Researcher: This site poses a mixed chemical problem: a sheet and its loops put greasy side chains right beside charged ones, so a binder has to cover the former without stranding the latter. The target is a PqqD family peptide chaperone of the HPr-rel-A system, from Victivallales.

Target sequence: MFLNPQIVFRREFDGSGLLFHPDTGEVFALNPTAAAICELIAAGERDEAELLNSLARSTRLPPEAPADLRTFLAQLRRRGFLTE

Starting binder: MFYKELEEIAEALIKLDFETAKKLVEELKKKLKERGLNSLAKLVDFGVKQNIKQIEKIKSGELKVEGYSEEEEISRGVEDFMFFLKEVIERLNQ

This is the structural model for those sequences.
Amino acid sequence: MFLNPQIVFRREFDGSGLLFHPDTGEVFALNPTAAAICELIAAGERDEAELLNSLARSTRLPPEAPADLRTFLAQLRRRGFLTE
Amino acid sequence: MFYKELEEIAEALIKLDFETAKKLVEELKKKLKERGLNSLAKLVDFGVKQNIKQIEKIKSGELKVEGYSEEEEISRGVEDFMFFLKEVIERLNQ
């Protein structure tokens, strides 16, 4: 998986962020966990297992984290923020 | 282009005059929409709201950066966001 190369990703000082799609005008708010996930994808993480493993290094993941990640990634794909 | 409008918004945010900042954002959104830049209008609206939230966290003490005053952190955050917007404007004009 990759961030769409046309997408603007920005991280704020408080750990939050945004995704902006210049062609559609979509702006998507990122809480700190979501911003961290997008940063990992931008840095080269390719699949859910890599993302979960990286997140687990910095915090304890709740049991629902894999399902929440799948839902979040599906949402990004639907809105055009991710590509295959 | 629009850099004067962005500077006016930044000044209002740094002065903590959120009512003026919001009014200036609405004026800028109108100008952007008149030029067909609806996506940028949405980004400006969202981003200024996020900057206000960040300023509120700094003032409450929820967000602190060691070695910097509250005023310095507010100015840095606002100026960094304005620099980001200027870069997006340049991208969309090419």

Modeller: All the structures and binding changes here are computed, and none is measured. Target residues we name are numbered below 30, binder residues above. Initially, the binder's helices 3 and 4 cover the target's V8, L18, F20 and V27, while D80 pairs with target R10 and K57 with target D14. Each mutant builds on the best design so far, the reference.

Researcher: Q54 in helix 3 grazes target E12, F13 and D14, and R76 in helix 4 has no steady partner. How would Q54I/R76Y fare against the starting design?

Modeller: Likely better, so it becomes the reference. I54 rests against E12 and D14, and Y76 brushes F13. Isoleucine may fit the carbon portions of those acidic residues more snugly, though either substitution could be responsible.

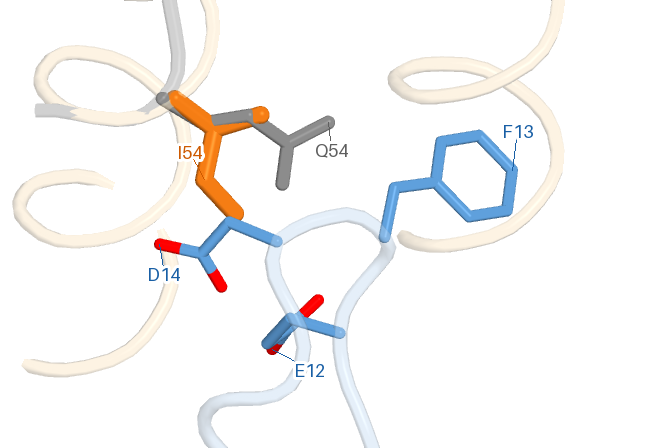
Q54I near target E12, F13 and D14, with the old side chain gray, the new one orange and target residues blue. Here and below, any dashes link polar atoms that lie close in one sampled model; only those that persist from model to model count as bonds in the text.

Researcher: K42 lies against target G25, G77 skims R10 and F13, and L92 sits on P22. K42R/G77V/L92M: keep or toss?

Modeller: Keep; predicted binding improves. R42 hydrogen-bonds to the T24 backbone, V77 meets F13, and M92 spans F20 and P22. Binder L63 also reaches F13, and R91 bonds to the P5 backbone. Fuller coverage of the target's aromatic rings plausibly helps.

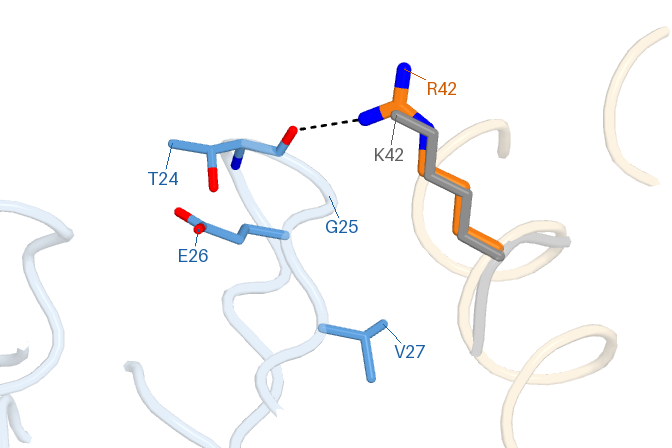
K42R beside target T24, G25, E26 and V27.

Researcher: F46 covers target L18, V27 and A29, and F81 leans on R10. Does F46Y/F81Q disrupt association?

Modeller: No, predicted association is about the same, and the reference stands. Y46 covers the same patch, presumably because it retains the ring. Q81 only grazes R10 and E12, and binder I54 loses E12.

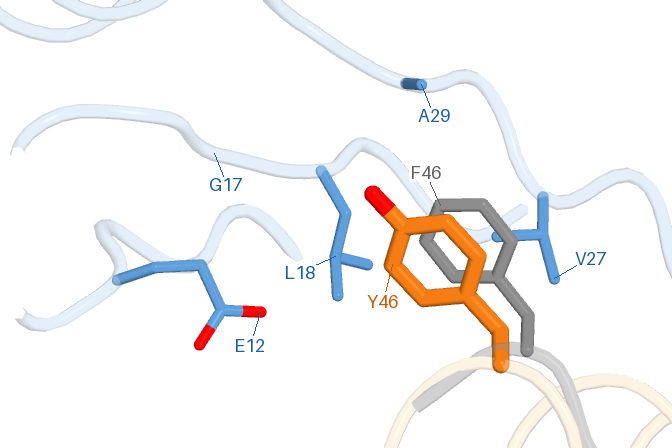
F46Y with target E12, G17, L18, V27 and A29.

Researcher: L40 brushes target F20, F46 covers its nonpolar patch, loop residue L63 touches F13 and D14, and R91 bonds to the backbone of P5 and Q6. Is L40R/F46Y/L63Q/R91Q a stronger binder?

Modeller: No, it is predicted to be far weaker. Y46 holds its patch, but Q63 gives up F13, Q91 has no steady contact, and binder M92 leaves P22. R40 puts a charge near F20 and P22. Lost nonpolar cover and backbone bonds may both contribute.

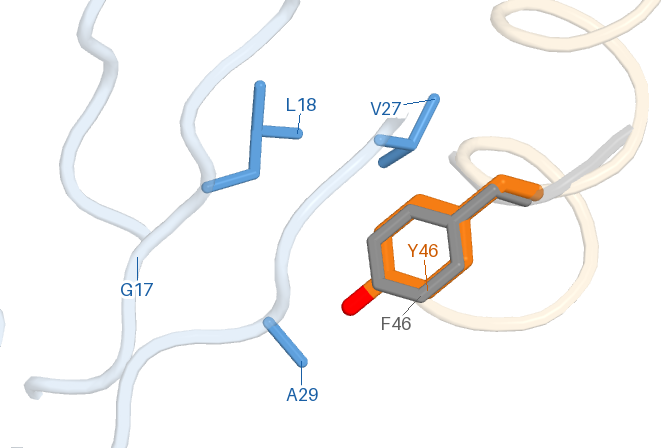
F46Y with target G17, L18, V27 and A29.

Researcher: L43 rests on target L18 and F20, F81 on R10, and F84 on V8 and R10. Stronger or weaker for L43M/F81L/F84I?

Modeller: Much weaker, by prediction, with no reliable bound arrangement to inspect. All the replacements are hydrophobic, which suggests that shape matters here as well as greasiness.

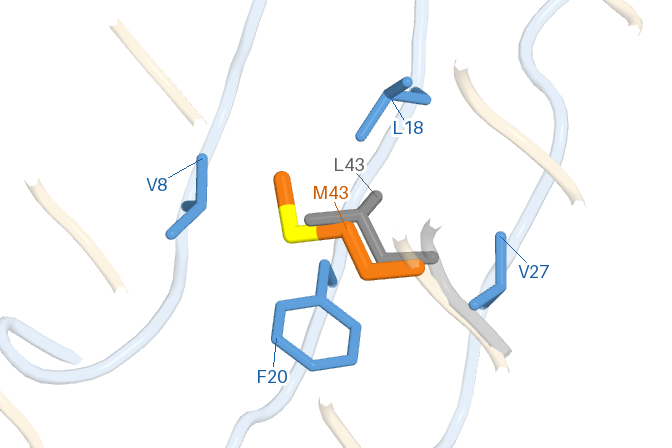
L43M with target V8, L18, F20 and V27.

Researcher: R42 bonds to the target's T24 backbone, L63 touches F13 and D14, and F84 covers V8 and R10. How would R42H/L63Y/F84Y compare with the reference?

Modeller: Likely far worse, and its placement on the target is uncertain. Histidine lacks arginine's reach, and the tyrosines add bulk and hydroxyls that may not fit, but those are guesses.

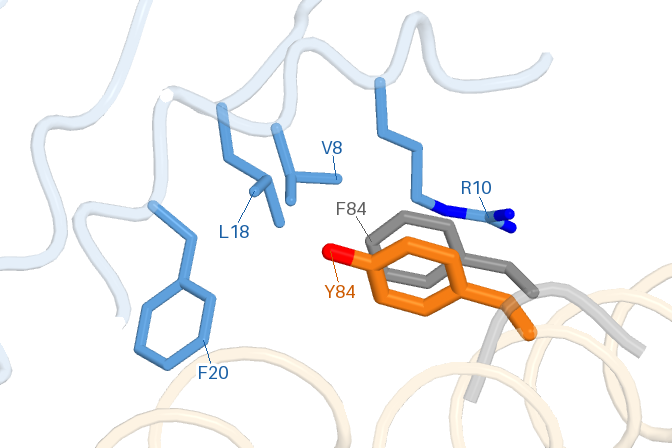
F84Y with target V8, R10, L18 and F20.

Researcher: L43 and F84 cover the target's sheet, L63 its F13 loop, and R91 bonds to its backbone at P5 and Q6. Keep or toss L43G/L63W/F84H/R91K?

Modeller: Toss; predicted binding worsens sharply, and no dependable complex emerges. Glycine removes the side chain facing L18 and F20, and histidine is more polar than phenylalanine, so the nonpolar center probably suffers.

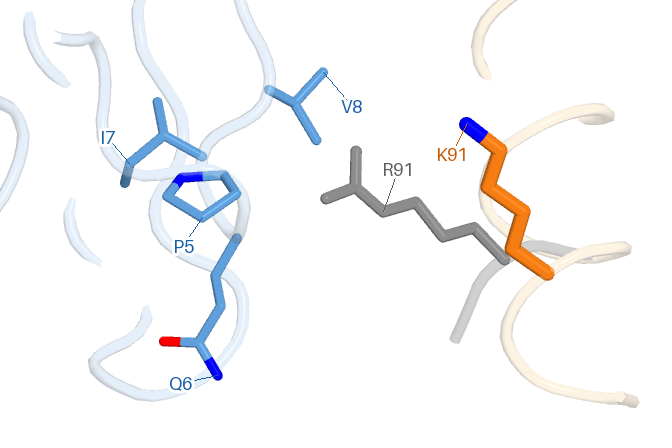
R91K laid onto the earlier design's pose, with target P5, Q6, I7 and V8.

Researcher: In the binder's loop, V65 touches target F13 and Y68 has no steady partner, while F81 leans on R10. Does V65L/Y68L/F81Q disrupt association?

Modeller: No, association is predicted to improve, making this the reference. L65 stays on F13, L68 stays off the target, and Q81 grazes R10 and E12. Binder K57 settles against D14, though I54 loses E12, L63 loses D14 and R91 loses P5. Leucine may suit F13 better, but the contacts don't clearly explain the gain.

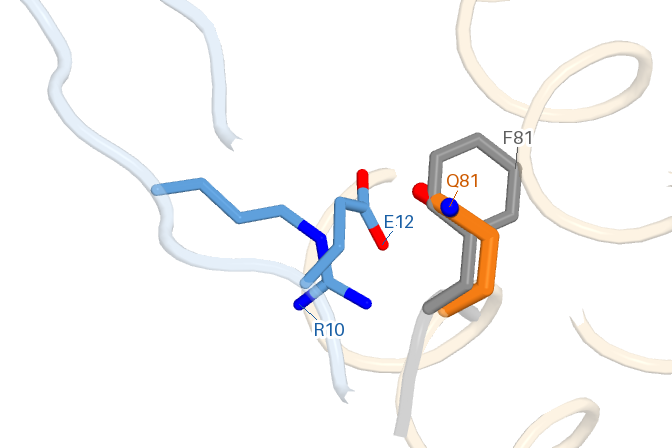
F81Q beside target R10 and E12.

Researcher: F46 covers target L18, V27 and A29, D80 touches F13 and forms a salt bridge with R10, and V88 rests on F20. Does F46Y/D80H/V88F bind more strongly?

Modeller: No, far more weakly in the prediction, despite new contacts. Y46 bonds to the G17 backbone, binder Q50 engages E12 and S16, and F88 adds V8. However, H80 offers R10 a hydrogen bond in place of the salt bridge, and binder L43 loses L18. The missing charge or crowding by F88 could be the cost.

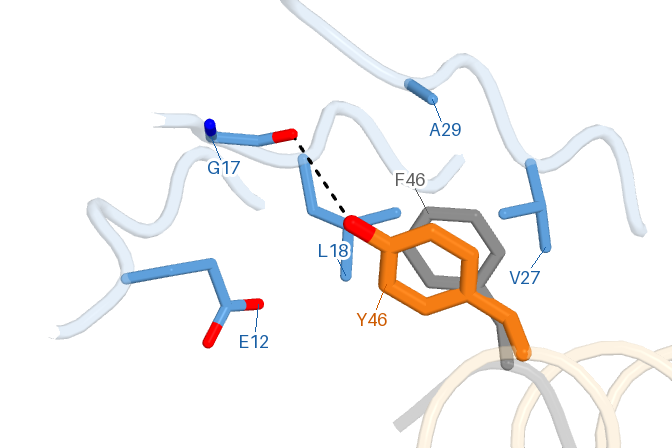
F46Y with target E12, G17, L18, V27 and A29.

Researcher: L40 skims target F20, L65 touches F13, and F84 covers V8 and R10. Which word fits L40M/L65N/F84Y, stronger or weaker?

Modeller: Weaker, by a large predicted margin. M40 sits on F20 and Y84 retains V8 and R10, but N65 lets go of F13. Binder L63 regains D14 as K57 slips from it. Polar asparagine seems a poor partner for the F13 ring, and the hydroxyl at 84 may also cost something.

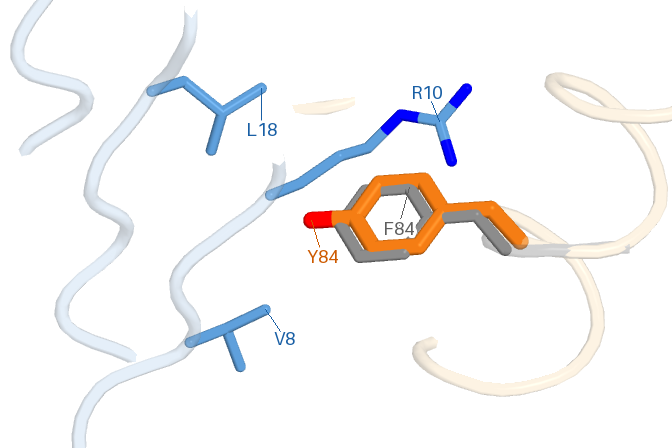
F84Y with target V8, R10 and L18.

Researcher: S39 nestles against target F20 and G25 and bonds to the P22 backbone. F46 and F84 cover the sheet, and L65 touches F13. How would S39L/F46E/L65K/F84K fare?

Modeller: Likely far worse than the reference, with no trustworthy docking. Charges replace side chains that covered nonpolar surface, and burying them is probably expensive. Leucine also lacks serine's hydroxyl and needs more room.

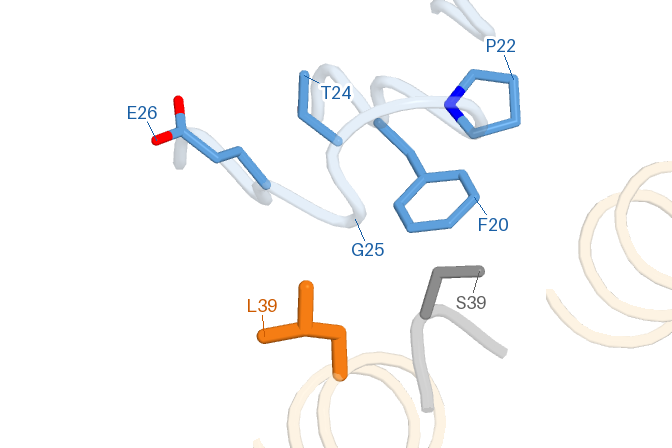
S39L with target F20, P22, T24, G25 and E26.

Researcher: L40 brushes target F20, L43 rests on L18 and F20, and V77 meets F13. L40M/L43S/V77D: keep or toss?

Modeller: Toss; computed binding falls steeply, and the binder finds no convincing position. Serine would leave the sheet less covered, while aspartate would bring charge to F13, on a loop already carrying acidic D14.

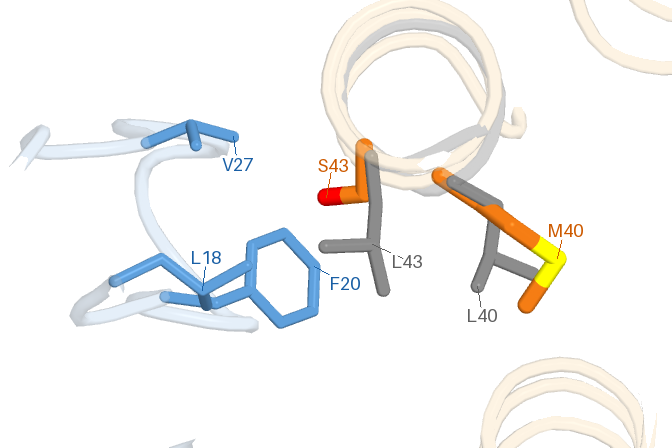
L43S and L40M laid onto the earlier design's pose, with target L18, F20 and V27.

Researcher: L43 lies on target L18 and F20, and L63 and V77 both touch F13. Does L43W/L63F/V77I disrupt association?

Modeller: Yes, severely in the prediction, leaving no reliable contacts to read. Every side chain grows, so crowding is plausible. Smaller, larger and similarly sized replacements for L43 all appear in poor mutants, hinting at a close fit, although none is tested alone.

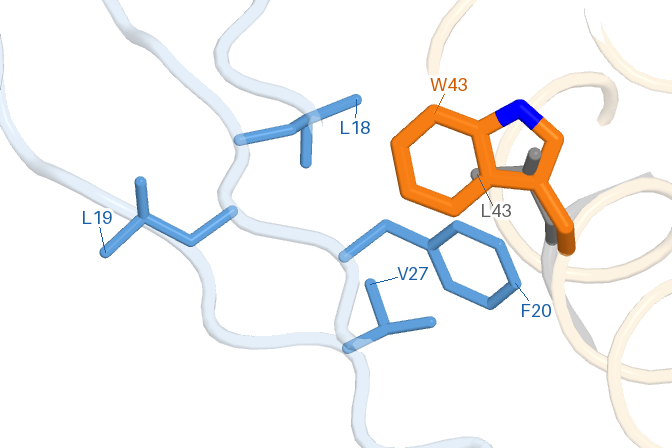
L43W with target L18, L19, F20 and V27.

Researcher: F46 covers target L18, V27 and A29, V77 meets F13, F84 covers V8 and R10, and M92 spans F20 and P22. Is F46Y/V77M/F84E/M92L stronger?

Modeller: No, it is predicted to be weaker. Y46 and M77 keep those partners. E84 forms a salt bridge with R10 but abandons V8, and L92 loses F20. Among other shifts, binder S39 loses its P22 bond and L63 trades F13 for D14. The added charge pair apparently cannot repay the lost nonpolar contact.

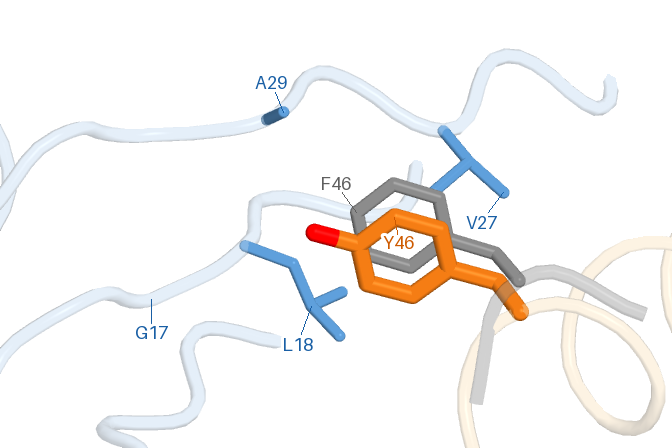
F46Y with target G17, L18, V27 and A29.

Researcher: F46 sits on its usual patch, Q50 grazes target E12 and S16, K53 has no steady partner, and Y76 rests on F13. Stronger or weaker for F46Y/Q50T/K53R/Y76K?

Modeller: Stronger, as predicted, so this becomes the reference. Y46 hydrogen-bonds to E12 while covering L18 and V27, and T50 lies against E12. R53 forms a salt bridge with D14 and bonds to S16, and K76 still touches F13. Binder Q81 now bonds to R10 and E12, and F84 reaches L18, though L43 loses L18 and K57 eases off D14. This polar network probably helps, with no single substitution earning the credit.

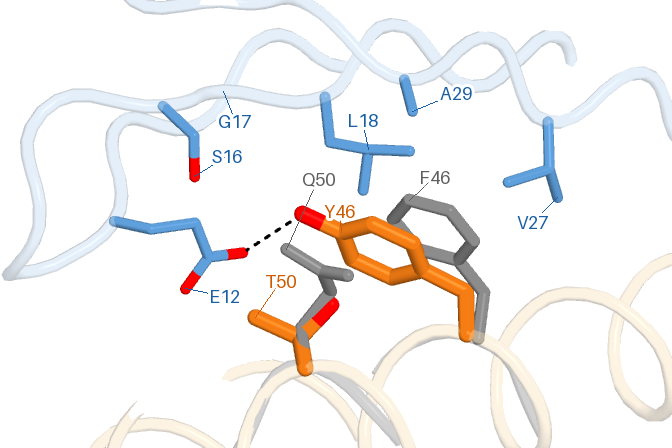
F46Y and Q50T with target E12, S16, G17, L18, V27 and A29.

Researcher: R42 touches target G25 and bonds to its backbone, Y46 bonds to E12 and covers L18 and V27, and I54 rests on D14. How would R42K/Y46F/I54A compare?

Modeller: Likely far worse. K42 merely skims G25 and V27, F46 keeps the nonpolar patch but cannot bond to E12, and A54 loses D14. Binder R53 also loses D14 and S16, and Q81 its R10 bond, suggesting that these polar contacts depend on their neighbors.

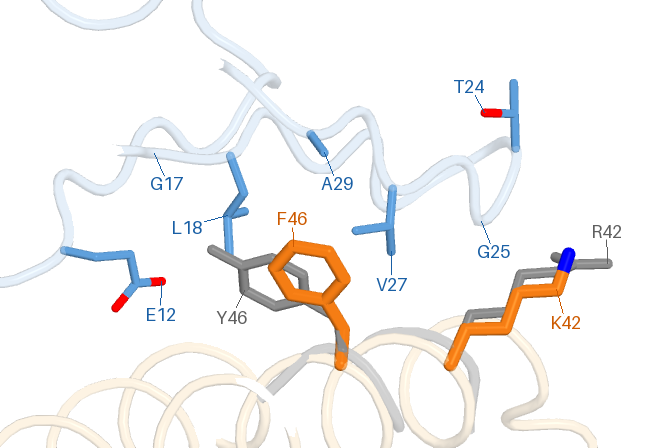
Y46F and R42K with target E12, G17, L18, T24, G25, V27 and A29.

Researcher: Binder N51, K64 and I89 have no steady target contact. Keep or toss N51T/K64H/I89A?

Modeller: Either; predicted binding is about unchanged, so the reference stays. The new side chains also stay off the target, which probably explains the tolerance. Yet the Y46 bond to E12 and the Q81 bond to R10 disappear, so neither looks indispensable.

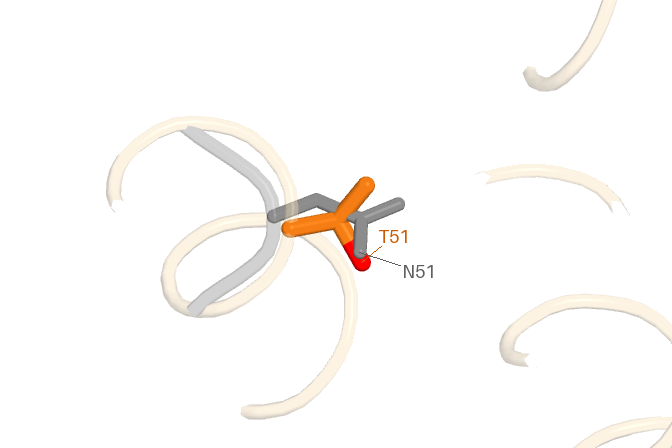
N51T, with no target residue close enough to be drawn.

Researcher: Which design is best overall?

Modeller: The one combining Q54I/R76Y, K42R/G77V/L92M, V65L/Y68L/F81Q and F46Y/Q50T/K53R/Y76K. It is predicted to bind far better than the start, with a confidently modelled interface.

Final binder: MFYKELEEIAEALIKLDFETAKKLVEELKKKLKERGLNSLARLVDYGVKTNIRIIEKIKSGELKLEGLSEEEEISKVVEDQMFFLKEVIERMNQ

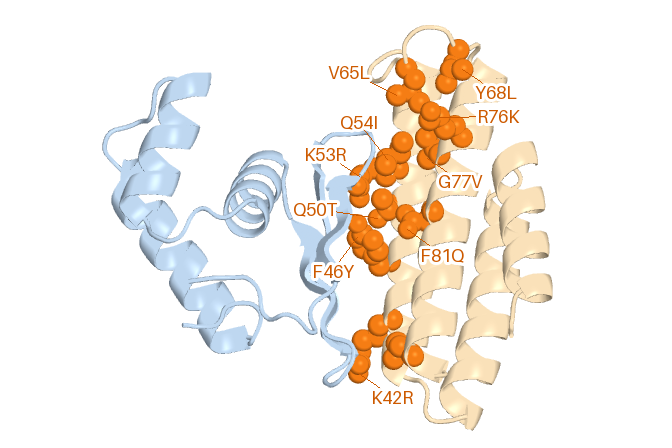
The final complex, with the target pale blue, the binder pale orange and side chains that differ from the start as orange spheres.

Researcher: What does this target want from a binder?

Modeller: The predictions favor well-fitted nonpolar cover bordered by polar partners, though grouped substitutions leave individual roles uncertain. For the target's V8, L18, F20, P22 and V27, they favor L43, F84, V88, M92 and a ring at 46, with small S39 and long R42 beside G25. Target F13 suits the aliphatic L63, L65 and V77.

Among the target's charges, R10 suits acidic D80, E12 suits hydrogen-bonding Y46 and Q81 alongside T50, and D14 suits basic R53 and K57 with I54 beside them. The predictions argue against replacing L43 or F84, enlarging L63, putting polar groups at 63, 65 or 77, or giving up nonpolar cover for an extra salt bridge.